Student: How does a small protein grip a site where an exposed tryptophan and a hydrophobic patch lie among charged side chains? The target is a type 12 methyltransferase from Eubacteriales.

Target sequence: MSFDQRAKTWDNDRRIKLAKIIATEIGNSLATNKELSAMEFGCGTGLISFNLYDKFKKITLIDSSKGMIDVLNAKIDEYKVSNMESLHLDITDENSLDIKFDVIYTSMVLHHIENTSSIINTFYKLLNEDGYLCIVDLDEEDGSFHKGHDDFHGHNGFNQEKLKDILIDAGFKAVESKTFYHGEKIVEDEKIDYSLFLMKSRK

Starting minibinder, 63 residues: QPMTKEEQAQYYIENGMVEELIKFLEENPEIADTPEIRIHLKVLKKIHKDGDPKEAQKVLKSL

In silico complex, binder last:
């Protein structure tokens, strides 16, 4: 199949639209207010948080990629957002972060992390008492989503019930989840259906 | 059928073609006229010049 049939639109608009959908679902799932501090794990260029920063006192955006952080910082400066800050940090390493948060959210990142239990335990430690963890990620799929990405060493989405068990084992309470979005993408000339869930839990 | 400029840019992004995309967007500023695209392009050019191909690919894919 020719690339003409598959490359008819620039995906930047699609990513922006999806980020708004995800951010809306996160915002609707939480009782947010401007007294709360939040952290986004794996923030990329900040598409999610740029739709949420007016809901929180402050958001700390964390990513291990220097390139992502450089784009993010330039966006923060361009748009004059005063309550966002970035950290170029990999919290899956031996690093410790002495700050705690009222809310942690992460979107489309956990399936890239090989040791799911370890990162969930880290989130638990980083939350204030009664704080919330909010996970948005892929429902379990057959590997088609990352077909053609030879360097992918993550998960083919998550079984929601198995992930809930990991959260419960880490100490989280009131673990709730639902699939909220169905989409499609073109991978190697094939249309691949996928879905996203939101999982919310409390420390 | 000839590709639109947006389709050509997407082709470069999907195939990891950093130098080609940079040149293409510089030659076609009308498709790169938002602050976000201009910011990404500026950062991509710097990272590419600094010789960090892994980070360049990440910034490319974020477009």

Tutor: It has to cover the nonpolar groups while leaving the charges with water or a partner. All structures and binding effects here are computed, not measured. Each round is compared with the parent, the best design so far.

Student: The binder's Glu36, in helix 3, forms a salt bridge with target Lys75, while Lys58, in helix 4, grazes target Ser65 and Met68. What would happen with Glu36Arg and Lys58Arg?

Tutor: Binding is predicted to weaken sharply, and no reliable pose emerges. Arginine may repel target Lys75, though neither mutation is tested alone.

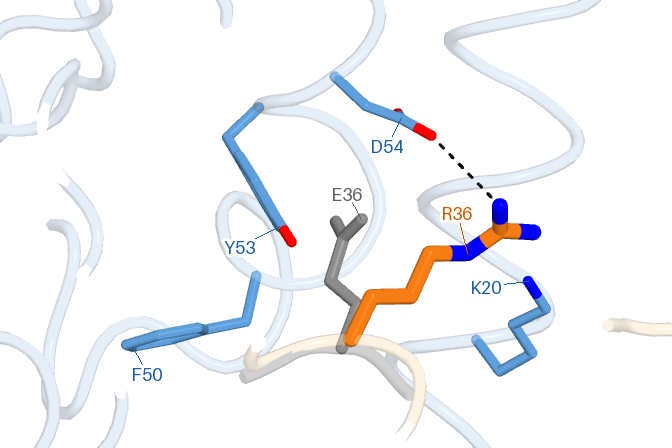
Glu36Arg in overlaid binders, with the old side chain gray, the new one orange, and target Lys20, Phe50, Tyr53 and Asp54 blue. The close-ups each come from a single predicted structure, whose polar contacts are dashed; the text goes by what most predictions agree on, which may be fewer bonds.

Student: His40, in binder helix 3, rests against target Thr45 and Val71; Val59, in helix 4, covers target Gly67, Met68 and Val71. Should His40Met with Val59Ala be avoided?

Tutor: Yes, predicted binding drops steeply. The binder docks differently, with Met40 against target Phe3 and Ala59 lacking a steady partner. The original pair may seat it around target Val71.

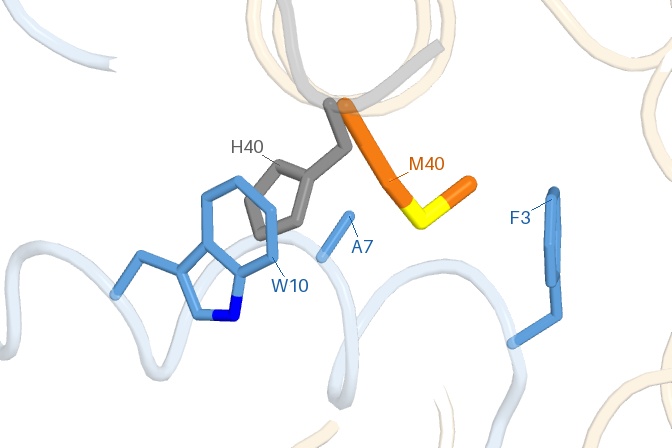
His40Met, overlaid, with target Phe3, Ala7 and Trp10.

Student: Pro35, in binder helix 3, leans on target Glu78. Is Pro35Ser worth synthesizing, going by its predicted binding?

Tutor: No, it is predicted to bind far worse, and its placement is uncertain. Proline's rigid ring may both supply packing and shape this end of the helix.

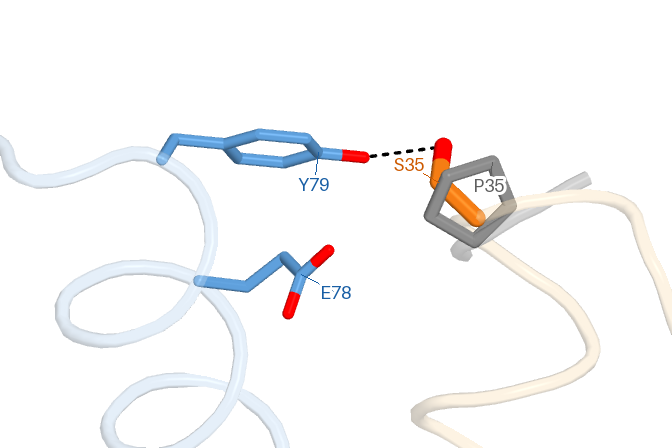
Pro35Ser with target Glu78 and Tyr79.

Student: Met3, in a binder loop, touches target Phe3, and binder Lys58 skims target Ser65 and Met68. Is modelled binding better with Met3Phe and Lys58Thr?

Tutor: No, it is predicted to be much worse. Neither new residue holds a contact, and the binder shifts, losing packing at target Val71, Ser65 and Met68. Either mutation could be responsible.

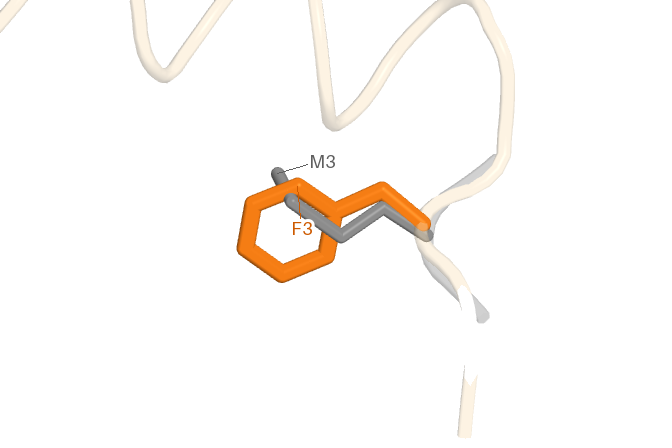
Met3Phe, overlaid, with no target residue near enough to draw.

Student: Ala9, in binder helix 1, sits against target Trp10. Is Ala9Tyr expected to bind worse?

Tutor: Yes, far worse in the prediction. Tyr9 still meets that tryptophan, and binder Arg38 gains a salt bridge to target Glu78, but binder Gln10 loses its hydrogen bonds and packing with target Asp11. The larger ring may wedge them apart.

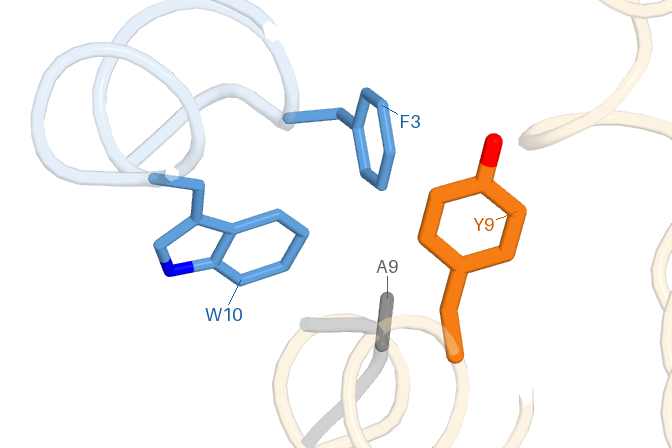
Ala9Tyr with target Phe3 and Trp10.

Student: Suppose His40Ala alone removes the binder ring that meets target Thr45 and Val71. What happens?

Tutor: Binding is expected to weaken greatly. Ala40 touches target Trp10 in a different pose, suggesting that histidine helps set the binder's orientation.

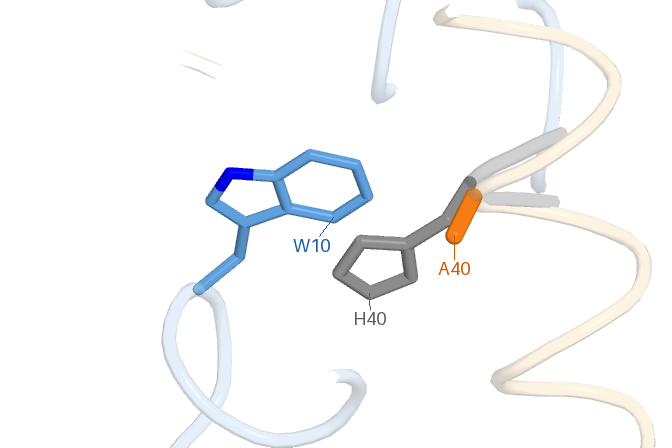
His40Ala, overlaid, with target Trp10.

Student: Glu7, in binder helix 1, lies against target Lys8. Should Glu7Gln be avoided?

Tutor: Not necessarily; it is predicted to be neutral, and the parent stays. Gln7 only brushes target Ala7, so the negative charge seems dispensable.

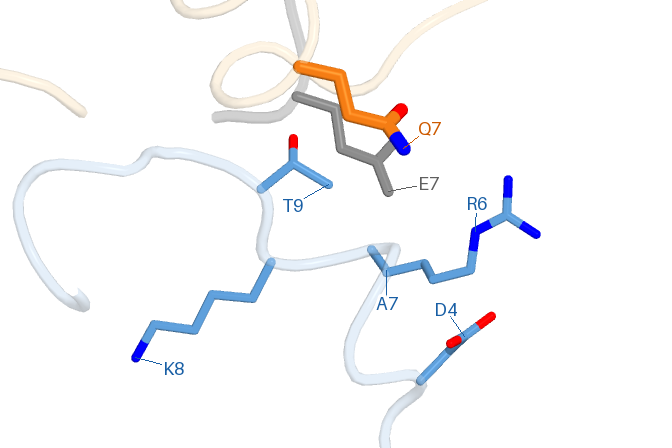
Glu7Gln with target Arg6, Ala7 and Lys8.

Student: Lys61, in binder helix 4, hydrogen-bonds through its backbone to target Arg15. Is Lys61Leu worth making alongside His40Met, at the contact with target Thr45 and Val71?

Tutor: No, much weaker binding is expected, with no dependable pose. Losing histidine again is a plausible cause, but Leu61 may contribute.

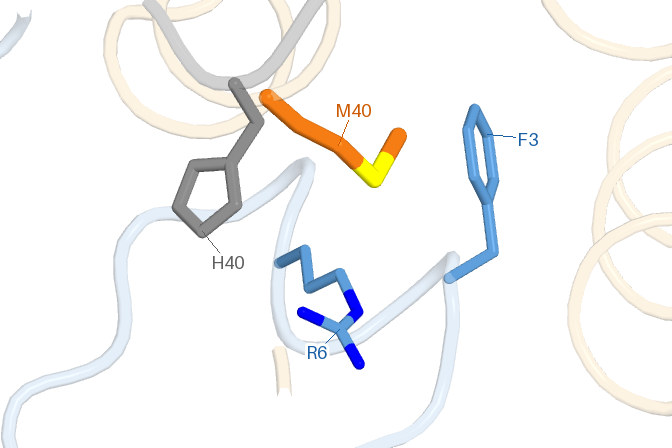
His40Met, overlaid, with target Phe3 and Arg6.

Student: The binder's terminal Leu63 touches target Trp10, and its backbone bonds to target Arg15. Does Leu63Tyr improve predicted binding when paired with Glu7Val, beside target Lys8?

Tutor: No, modelled binding is far worse. Val7 has no stable contact, and Tyr63 trades both partners for a backbone hydrogen bond to target Asn12. Leaving the tryptophan may be costly, though the mutations aren't separated.

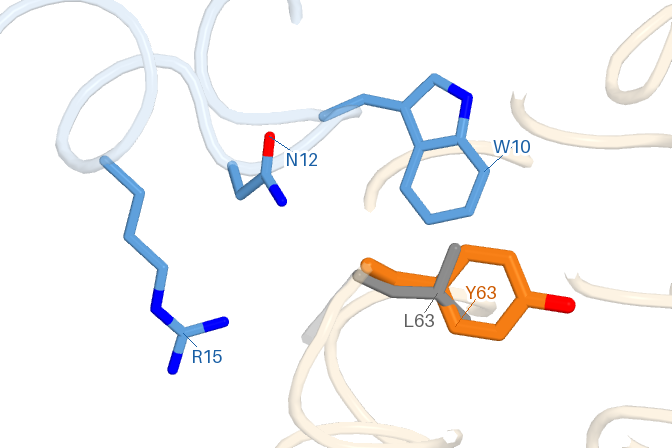
Leu63Tyr with target Trp10, Asn12 and Arg15.

Student: Glu55, in binder helix 4, hydrogen-bonds to target Ser65 and the backbone of Lys66 and Gly67. Is Glu55His, combined with Glu36Ile at the bridge to target Lys75, predicted to bind worse?

Tutor: Yes, much worse in the model, with no trustworthy pose. Removing both carboxylates likely releases two polar anchors.

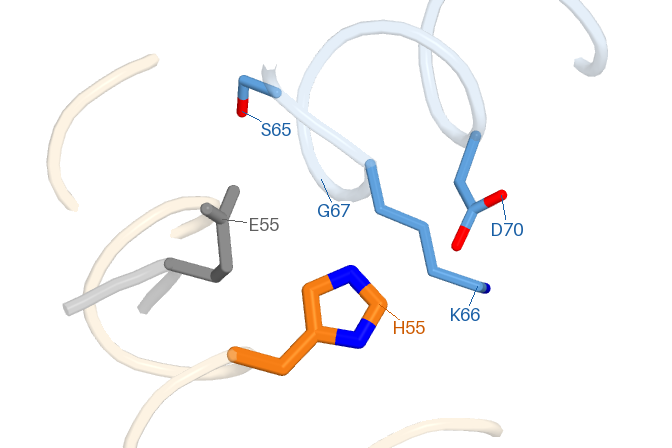
Glu55His with target Ser65, Lys66, Gly67 and Asp70.

Student: Suppose Glu55Tyr alone replaces that partner of target Ser65, Lys66 and Gly67. What then?

Tutor: Predicted binding falls a long way. The pose changes, and Tyr55 merely rests on target Gly67. A carboxylate can accept several hydrogen bonds at a helix's start, which tyrosine presumably cannot match.

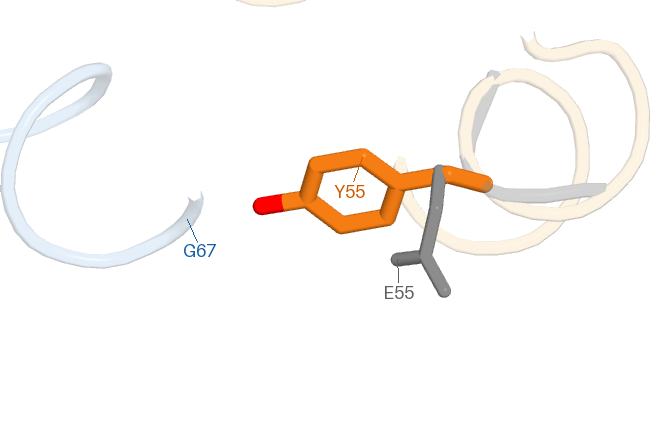
Glu55Tyr, overlaid, with target Gly67.

Student: Binder Glu7 still meets target Lys8, and binder Leu63 meets target Trp10 and Arg15. Should Glu7Arg with Leu63Phe be avoided?

Tutor: No, the pair boosts predicted binding, and both enter the parent. Phe63 lies against target Trp10 without the Arg15 bond, Arg7 has no steady partner, and binder Gln10 loses a hydrogen bond to target Asp11. Aromatic packing without tyrosine's hydroxyl may help, but the contacts don't clearly explain the gain, and neither mutation earns sole credit.

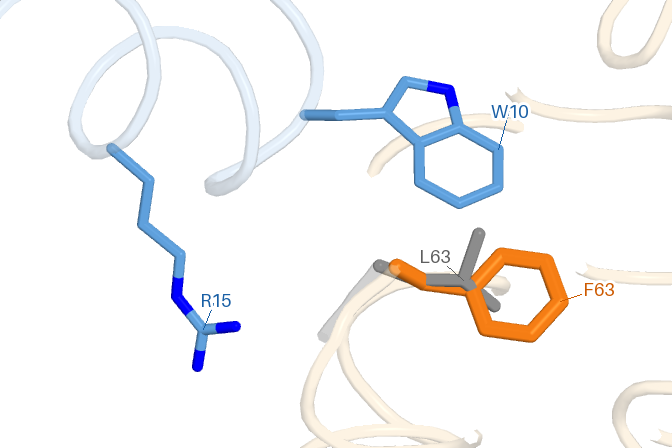
Leu63Phe with target Trp10 and Arg15.

Student: Ser62, in binder helix 4, touches target Met68. Is Ser62Glu worth synthesizing on this new parent?

Tutor: No, it is predicted to bind worse. Glu62 keeps that contact, reaches target Thr45 and forms a salt bridge with target Arg15. Those gains don't explain the decline; perhaps partly burying a charge costs more than the bridge repays.

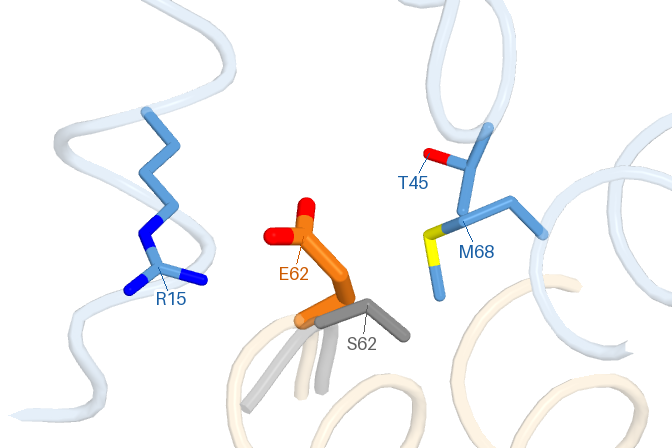
Ser62Glu with target Arg15, Thr45 and Met68.

Student: Binder Val59 now covers target Gly67 and Met68, and binder Phe63 meets target Trp10. Is predicted binding better with Val59Lys and Phe63Leu?

Tutor: No, it is computed to be far worse, without a convincing pose. Lysine probably suits that nonpolar patch poorly, although restoring leucine may also hurt.

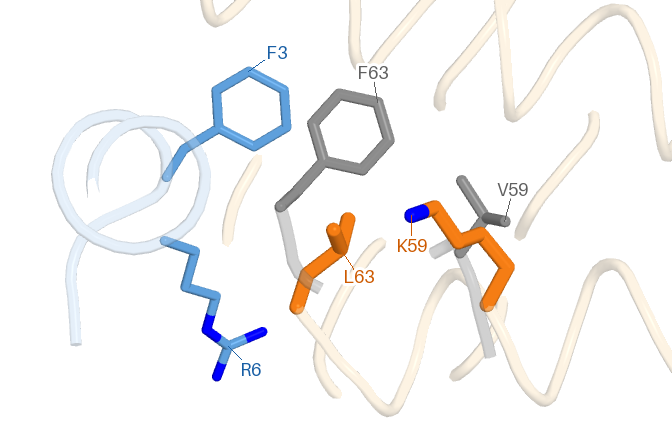
Phe63Leu and Val59Lys, overlaid, with target Phe3 and Arg6.

Student: Thr34, in a binder loop, contacts target Arg6. Is Thr34Trp expected to bind worse?

Tutor: Yes, a large loss is predicted. Trp34 instead touches target Asp4, Ala7 and Lys8, a largely charged surface that may offer little to a bulky ring.

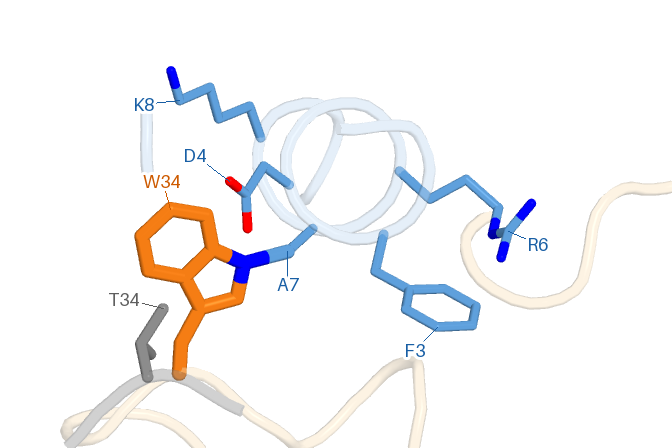
Thr34Trp with target Asp4, Arg6, Ala7 and Lys8.

Student: Ile47, in binder helix 3, only just reaches target Gly67. What would Ile47His do?

Tutor: Binding is predicted to improve, and the mutation is kept. His47 settles against target Lys66 and Gly67 and hydrogen-bonds to target Asp70, which also gains a salt bridge from binder Lys46. A hydrogen-bond donor seems to suit this acidic edge.

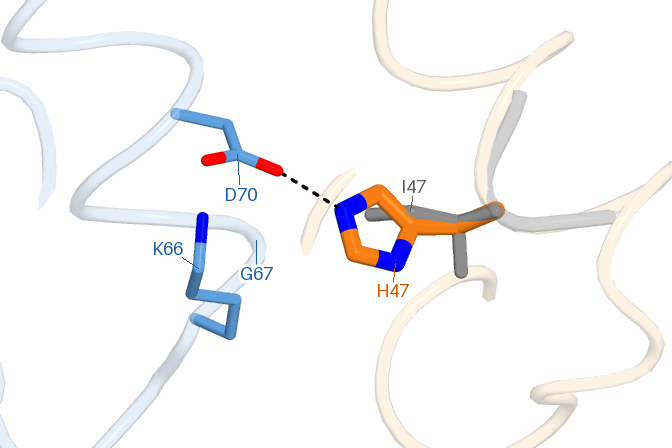
Ile47His with target Lys66, Gly67 and Asp70.

Student: Which design comes out best overall?

Tutor: The one carrying Glu7Arg, Ile47His and Leu63Phe, predicted to bind better than the start, with a confidently modelled interface. In this complex, its Arg7 touches target Ala7 and Lys8, while its Phe63 makes a backbone hydrogen bond to target Arg15 instead of meeting Trp10, so that aromatic contact is uncertain.

Its sequence: QPMTKERQAQYYIENGMVEELIKFLEENPEIADTPEIRIHLKVLKKHHKDGDPKEAQKVLKSF

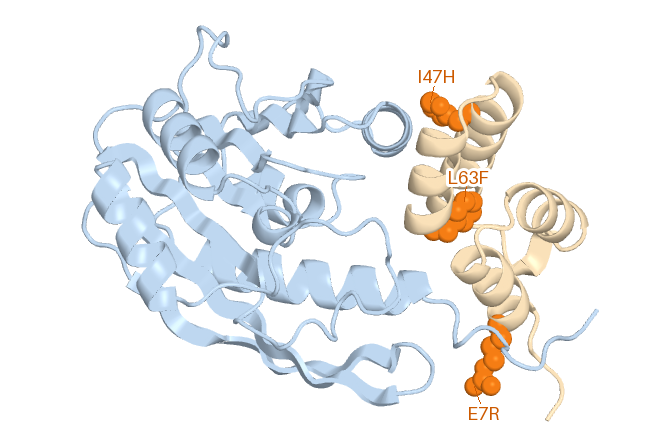
The whole final complex, target pale blue and binder pale orange, with Glu7Arg, Ile47His and Leu63Phe as orange spheres.

Student: So what does this target want from a binder?

Tutor: The predictions favor compact nonpolar packing with polar anchors around it. Binder Ala9, Ile13 and Ile37 surround target Trp10, while binder Pro35, Ile39, His40, Val43 and Val59 cover the target helix bearing Val71. The anchors are binder carboxylates at 55 and probably 36, facing target Ser65 and Lys75 respectively, Gln10 facing target Asp11, and Lys46 and His47 facing target Asp70. Binder position 7 tolerates glutamine, and arginine there is favored together with Phe63.

In the binder, the predictions argue against bulky rings at 9 and 34, a negative charge at 62, probably a positive one at 59, and giving up Pro35, His40 or Glu55.